The starting design is an 89-residue minibinder that lays two helices and a short strand against the effector component of propane 2-monooxygenase from Rhodococcus jostii. All structures and binding effects described here are predicted, not measured.

Target: MSMQFGSSTEFSNMCGVTLMNTPIGRVVAEVMGAKDGVELTEYPSMIRVDGQRLLDFDYEELTDALGQEFDGSIFEEISSTHYGRMVHLDEKTLLFASPEDAAEYIGFDLTAQ

Starting binder: SLKELEEKALEAYLDFYYFVVETLSTFYKYKKRGIDFHFNPYFQKNYNKMKKEAKDFLEKHKNESELIKILLKEHEKVVKIAEKELKKI

Predicted complex (target, then binder):
Amino acid sequence: MSMQFGSSTEFSNMCGVTLMNTPIGRVVAEVMGAKDGVELTEYPSMIRVDGQRLLDFDYEELTDALGQEFDGSIFEEISSTHYGRMVHLDEKTLLFASPEDAAEYIGFDLTAQ
Amino acid sequence: SLKELEEKALEAYLDFYYFVVETLSTFYKYKKRGIDFHFNPYFQKNYNKMKKEAKDFLEKHKNESELIKILLKEHEKVVKIAEKELKKI
């Protein structure tokens, strides 16, 4: 699917997180970077993960890739900043480009960030 | 070797430098567009850790290399700028 400059939806459809460039952070970045529409930018201390519309950090998938348990506590430790709407579930962290998409996953109890 | 030591010193300096630069440039880039930018809960801990690790390495070796003395002074400037700018956020 091609990107178009004549639409503000291109800029509103992006989300991203900055991960610490540690062994765990590199595994997360590699898993996410293999997915369609995900771009990685590596710096000495950080790895920036940018995605289209949604980044889905599935803990089971990350545990399998890492070879040890990965959960939300570990995700919080390796992340420094993000843009987009972040939703923490028991089994995954979701990062949405737009608040409307995030509301679907929060359900009827829309707690504020 | 001195070359290896200086390479490690540059890495330590750049780890903190890029953490600061990426954080600030991302904030200002997205602030202009009205996009929500957020510090994650461990940001301050990660910032403090990298600030200290760079400083400690550069301080330890500053008398072994003119480059490392320079990097320490540059690190101090980066810290001053970073803490001024981060207050605005």
């Amino acid at each position: 699917m091609s990107m178009q400059f004549g639409s503000s939806t291109e800029f509103s459809n992006m989300c991203g997180v900055t991960l610490m460039n540690t062994p765990i952070g590199r595994v997360v970045a590699e898993v996410m970077g293999a997915k369609d529409g995900v771009e990685l930018t590596e710096y000495p201390s950080m790895i920036r993960v940018d995605g289209q519309r949604l980044l889905d950090f599935d803990y089971e998938e990350l545990t399998d890739a890492l070879g040890q348990e990965f959960d939300g506590s570990i995700f919080e430790e390796i992340s420094s900043t993000h843009y987009g709407r972040m939703v923490h579930l028991d089994e995954k962290t979701l990062l949405f480009a737009s608040p409307e998409d995030a509301a679907e996953y929060i359900g009827f109890d829309l707690t504020a960030q | 070797s001195l070359k290896e030591l200086e390479e490690k010193a540059l890495e330590a300096y750049l780890d903190f430098y890029y953490f600061v630069v990426e954080t600030l440039s991302t904030f200002y880039k997205y602030k202009k567009r009205g996009i929500d930018f957020h510090f994650n809960p461990y940001f301050q801990k990660n910032y403090n850790k990298m600030k200290k690790e760079a400083k400690d390495f550069l301080e330890k070796h500053k008398n072994e290399s003119e480059l490392i003395k320079i990097l320490l002074k540059e690190h101090e400037k980066v810290v001053k700028i970073a803490e001024k700018e981060l207050k605005k956020i």

Binder residues 36, 38 and 40 form backbone hydrogen bonds with target G84, H82 and S80, pairing like neighbouring strands of a sheet. On the binder's first helix, F19 rests against target M20, M46 and S80, while E22 makes a salt bridge with target R48. The second helix also covers target M20, and binder Y42, in the loop before it, lies against the acidic target pair E76 and E77.

The first mutant is D15->S, and computed binding goes up. In the first helix, the aspartate touches target S45 and hydrogen bonds to it through both side chain and backbone. Serine keeps only the backbone bond, while binder F19 gains one to the same residue. Shedding a partly buried charge may outweigh the lost contacts. This becomes the working design, against which new mutants are compared.

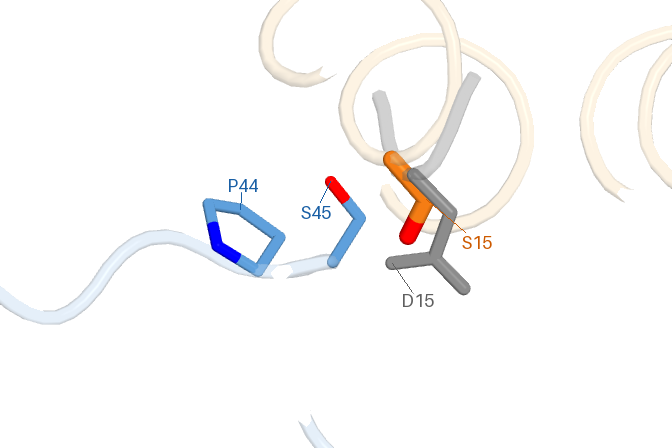
D15->S beside target P44 and S45, with the old side chain gray, the new one orange and target residues blue. Dashes in these pictures mark polar contacts in a single prediction; only those that persist from model to model count as bonds in the text.

Pairing S15->D with Y42->N is expected to hurt. Position 15 regains its charge with no added contact, and the small asparagine in the loop hardly reaches target E76 and E77, where the tyrosine ring lay. Undoing the first mutation could account for the decline, so the asparagine's share is uncertain.

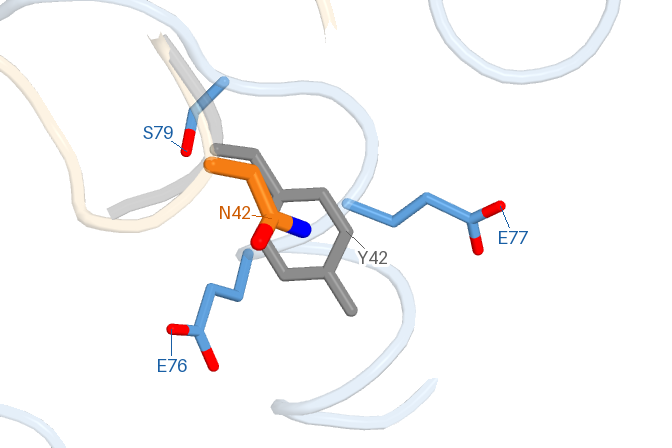
Y42->N with target E76, E77 and S79.

H38->S, in the binder's strand, is predicted to be tolerated, with little change either way. Serine gives up the histidine's packing against target H82 but preserves the backbone hydrogen bond. This suggests that strand pairing matters more here than the ring does. The working design keeps H38.

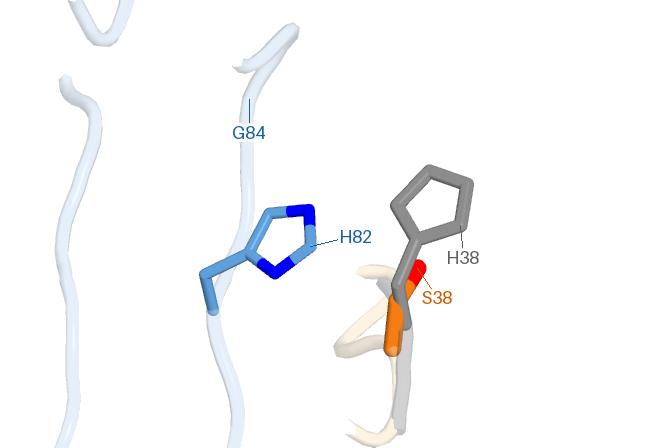
H38->S with target H82 and G84.

With Y42->T, computed binding stays about level. Tyrosine lies across target E76 and E77, whereas threonine touches E76 and hydrogen bonds to the target backbone at E76 and S79. The new polar bonds plausibly make up for the smaller contact surface. The mutation is not carried forward.

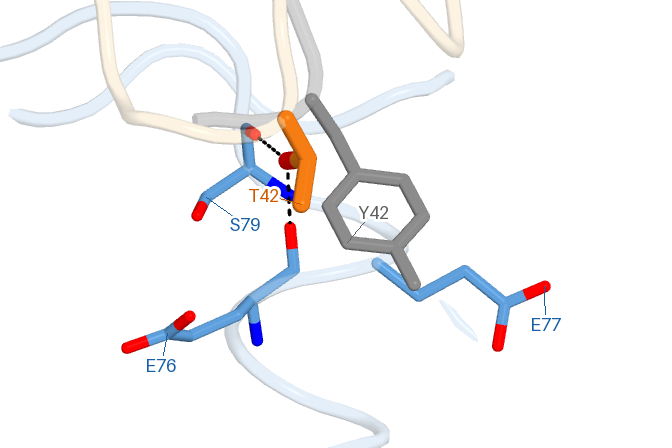
Y42->T near target E76, E77 and S79.

The double mutant H38->Y and F39->H is predicted to be severely damaging. Beforehand, binder H38 pairs with target H82, and binder F39 only grazes target S80 and T81. Afterwards the binder cannot be placed reliably, so there are no new contacts to interpret. Disturbed strand pairing is one possibility, but neither mutation can be singled out.

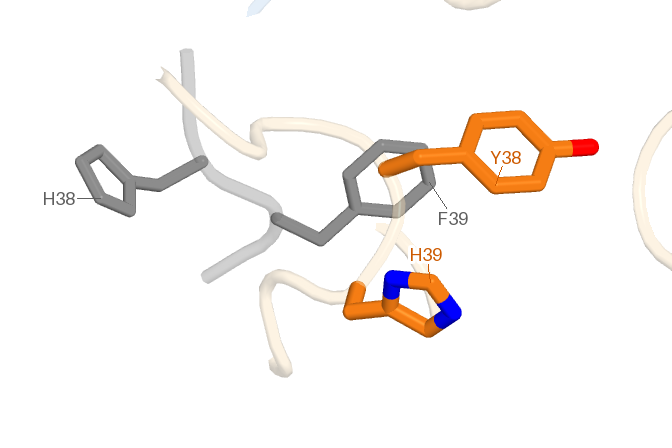
H38->Y and F39->H, with the old binder laid onto the new pose and no target residue close enough to draw.

For N40->G with N46->F, the predicted effect is positive. Glycine gives up the asparagine's side-chain contacts along target S79 to H82, retaining the backbone bond to S80. In the second helix, N46 touches only target M20, while phenylalanine reaches I78 and S80 as well. The ring probably fills a largely nonpolar patch, although this mutant cannot separate the two contributions. Both mutations enter the working design.

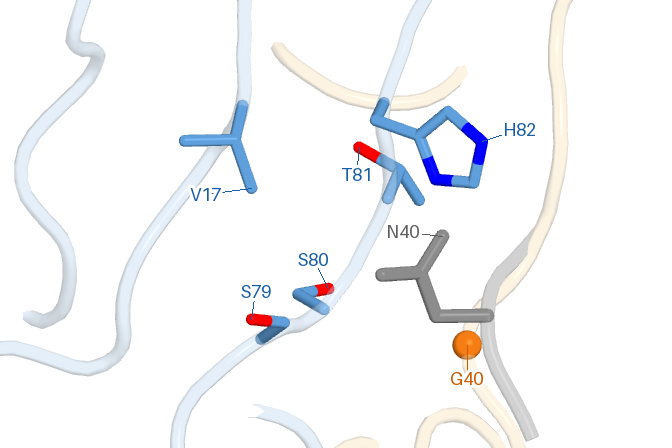
N40->G with target V17, S79, S80, T81 and H82.

D36->E is expected to enhance affinity. In the loop before the binder's strand, either acid makes a backbone bond with target G84 and a salt bridge with target R85. Glutamate, longer by one methylene, also packs against that arginine. The extra reach appears to let the same charge fit more snugly, and E36 is kept.

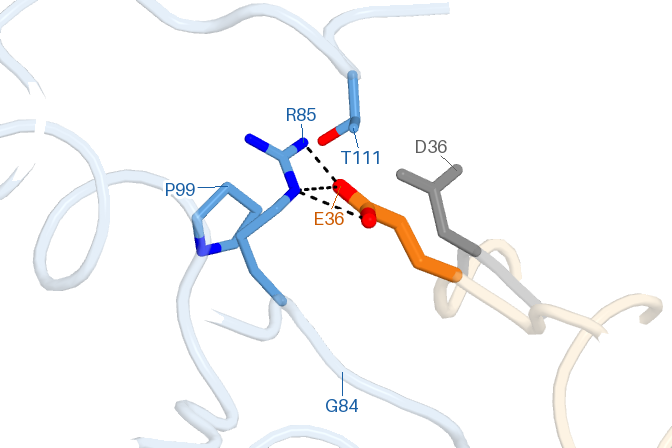
D36->E with target G84, R85, P99 and T111.

F46->N sends computed binding sharply down. Asparagine still touches target M20 and finds a hydrogen bond to the backbone of target E77, but the ring's packing against I78 and S80 disappears. Because binder G40 stays in place, this mutant isolates position 46. In this background, a polar bond seems a poor substitute for broad hydrophobic contact.

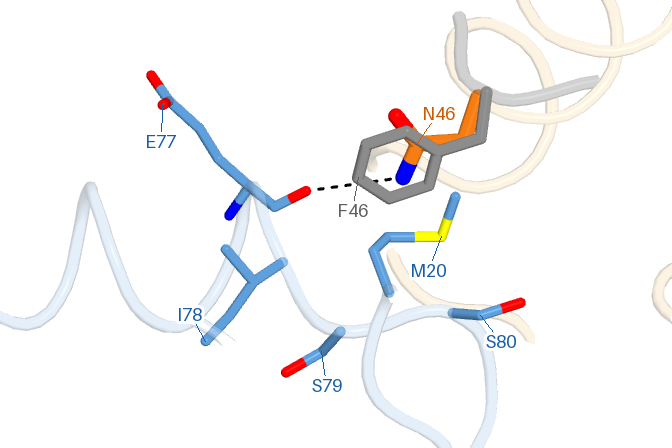
F46->N among target M20, E77, I78, S79 and S80.

Together, F19->L and R33->T have a slightly negative predicted effect. Both lie in the first helix. Phenylalanine spans target M20 and M46, whereas leucine reaches only M46; position 33 touches target F11 before and after. Binder F46 and M50 also lose packing. Thinner coverage around the target methionines is a reasonable explanation, though the threonine may contribute.

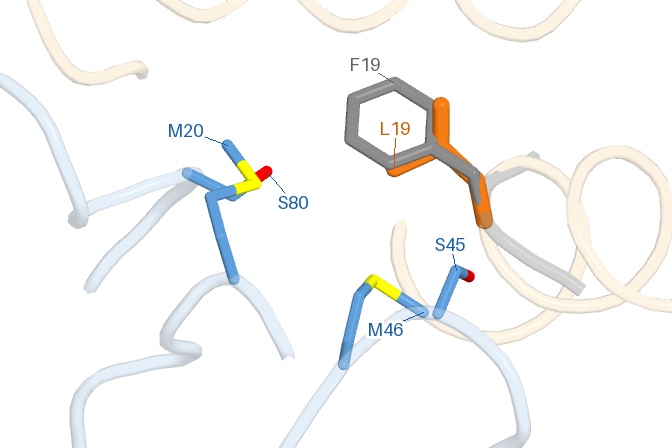
F19->L with target M20, S45, M46 and S80.

Combining Y18->F with F19->W is expected to reduce affinity greatly. In the working design, Y18 leans on target Y43 and P44, and F19 on the two target methionines. The mutant yields no trustworthy bound arrangement. Tryptophan may be too bulky for the site, but loss of the tyrosine hydroxyl cannot be excluded as a cause.

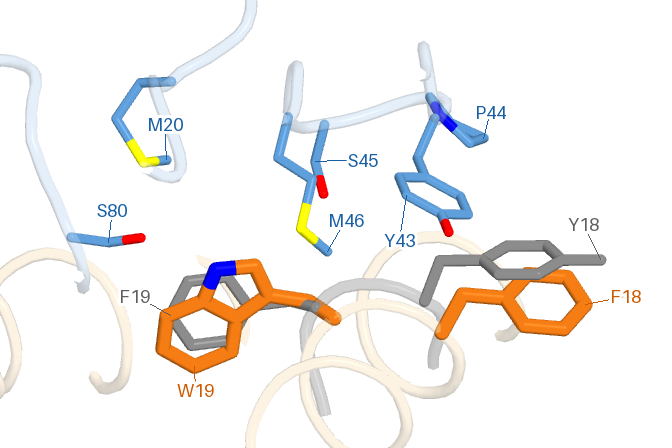
Y18->F and F19->W with target M20, Y43, P44, S45, M46 and S80.

S15->W with F39->S leaves computed binding essentially unchanged. Tryptophan retains the backbone bond to target S45 and adds packing against P44 and S45, while serine in the strand largely loses the phenylalanine's contact with target T81. A gain and a loss may cancel, or both mutations may be close to neutral. Neither is adopted.

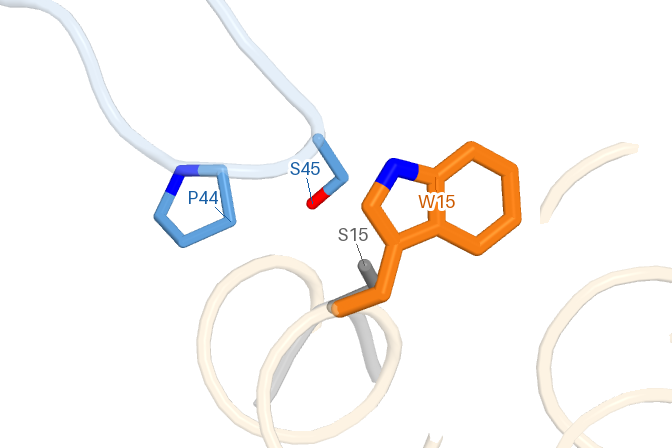
S15->W beside target P44 and S45.

The mutant carrying Y30->F and P41->I is predicted to be damaging. Without its hydroxyl, the first-helix ring loses a hydrogen bond to target Y83, though it still packs there and now meets target F11. Isoleucine makes only glancing contact with target E76, where proline rested. Proline may also help shape the loop, so either mutation could be responsible.

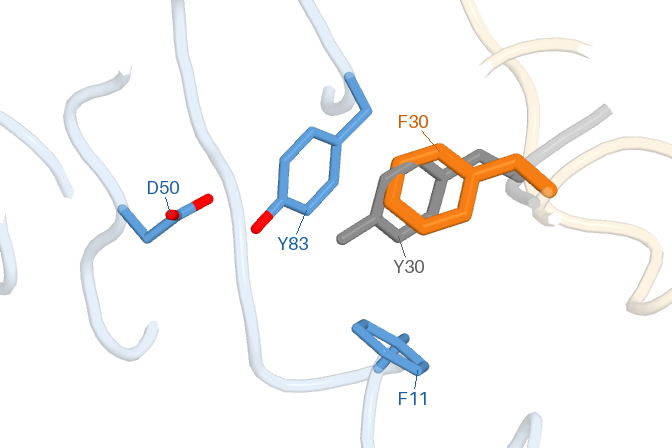
Y30->F with target F11, D50 and Y83.

When Y42->K accompanies F46->I, computed binding goes down. Lysine lies against target E76 and E77 as tyrosine did, but forms no salt bridge despite its complementary charge. Isoleucine keeps contact with target M20 and S80 and loses I78. That fits a need for the ring's reach at position 46, without ruling out a cost from lysine.

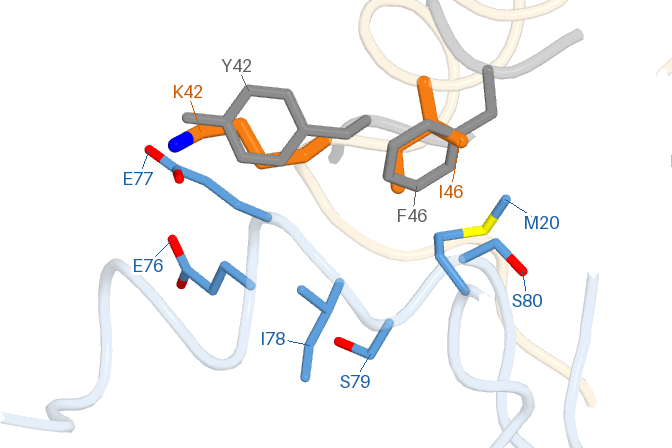
Y42->K and F46->I with target M20, E76, E77, I78, S79 and S80.

Y42->R on its own is expected to hurt badly. The tyrosine packs against target E76 and E77, and with arginine no dependable pose emerges. A positive side chain would seem to suit two glutamates, and the contacts do not explain the result. Charge complementarity alone is an unreliable guide in this loop.

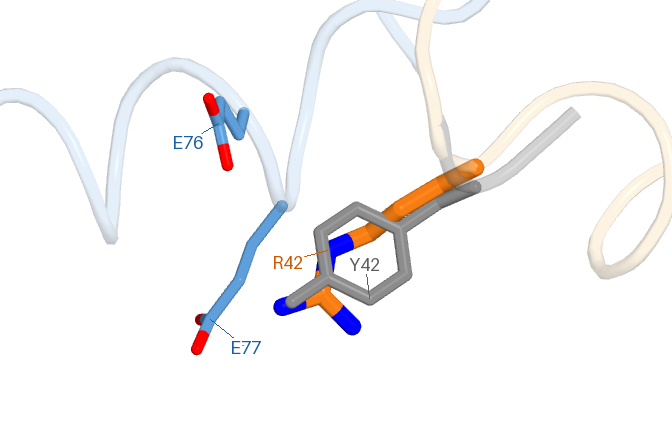
Y42->R with target E76 and E77.

The predicted effect of E36->D plus F46->N is strongly negative. Aspartate keeps the salt bridge to target R85 but packs against G84 instead, and asparagine again lets go of target I78 and S80. Binder E22 also loses its salt bridge to target R48. Since F46->N alone causes a large computed drop, it could explain most of this one.

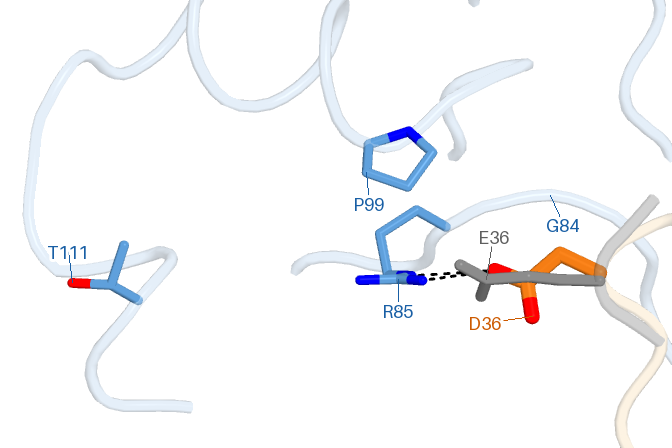
E36->D near target G84, R85, P99 and T111.

R33->N together with E36->D is expected to reduce affinity. Asparagine touches target F11 just as arginine does. Aspartate preserves the backbone bond to target G84 and the salt bridge to R85, but no longer packs against R85. This agrees with the earlier predicted preference for glutamate and leaves the effect of N33 unresolved.

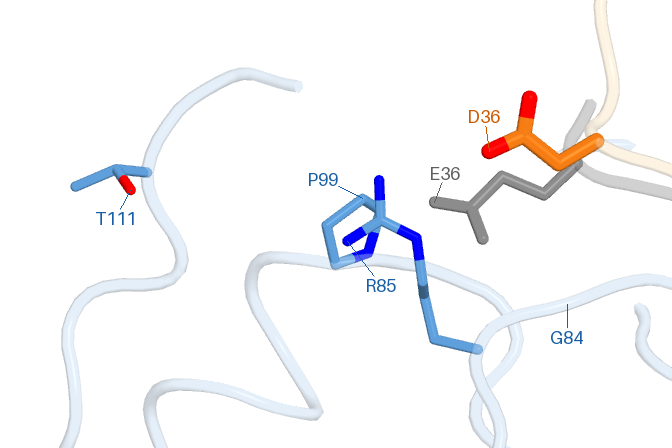
E36->D with target G84, R85, P99 and T111.

Y30->A with R33->N is predicted to be highly advantageous. Alanine gives up the tyrosine's hydrogen bond and packing with target Y83 and only brushes target F11, while position 33 stays in contact with F11. These contacts do not account for the gain. Smaller side chains might let this end of the helix settle more easily, but neither mutation is tested alone. Both are kept.

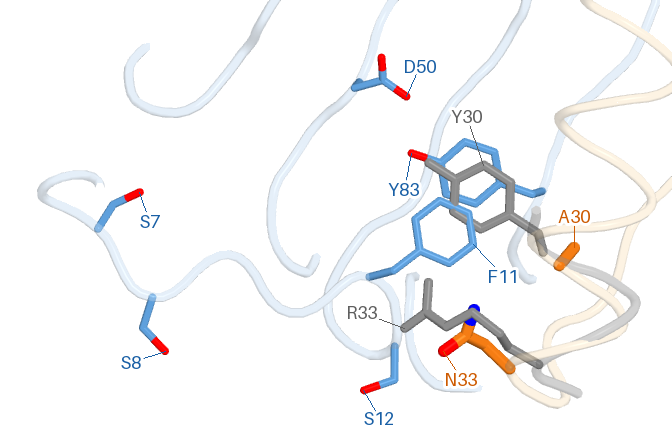
Y30->A and R33->N with target S7, S8, F11, S12, D50 and Y83.

This last working design is the best of the series, with a confidently modelled interface and computed binding far above that of the start. It carries D15->S, Y30->A, R33->N, D36->E, N40->G and N46->F.

Final binder: SLKELEEKALEAYLSFYYFVVETLSTFYKAKKNGIEFHFGPYFQKFYNKMKKEAKDFLEKHKNESELIKILLKEHEKVVKIAEKELKKI

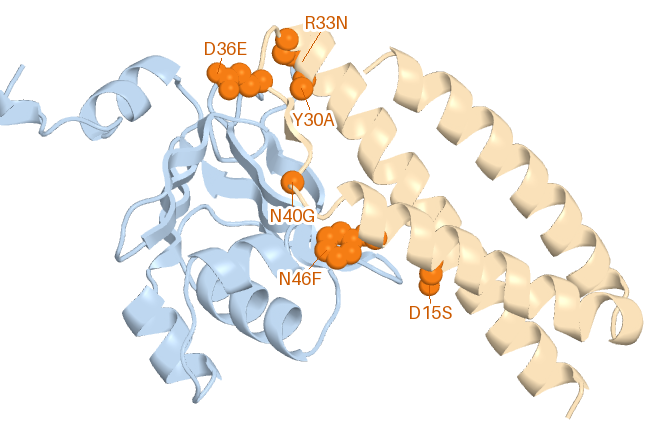
The whole final complex, with the target pale blue, the binder pale orange and side chains that differ from the start as orange spheres.

For this target, the predictions favor a binder that pairs its backbone with target S80, H82 and G84 and covers the nonpolar surface around target M20. The clearest side-chain preference is phenylalanine at binder position 46, spanning target M20, I78 and S80. Glutamate is preferred to aspartate at position 36, where it both packs and pairs its charge with target R85. On the first helix, the best design retains Y18 against target Y43 and P44, F19 across the methionines, and E22 opposite target R48, although E22 is never varied.

The predictions also favor serine over aspartate at binder position 15, and alanine at 30 combined with asparagine at 33. Along the paired backbone, small residues can suffice: serine at 38, or glycine at 40 alongside F46. Position 42 accepts tyrosine or threonine. The choices to avoid, by computed binding, are above all asparagine at 46, arginine at 42, tyrosine at 38 with histidine at 39, and phenylalanine at 18 with tryptophan at 19.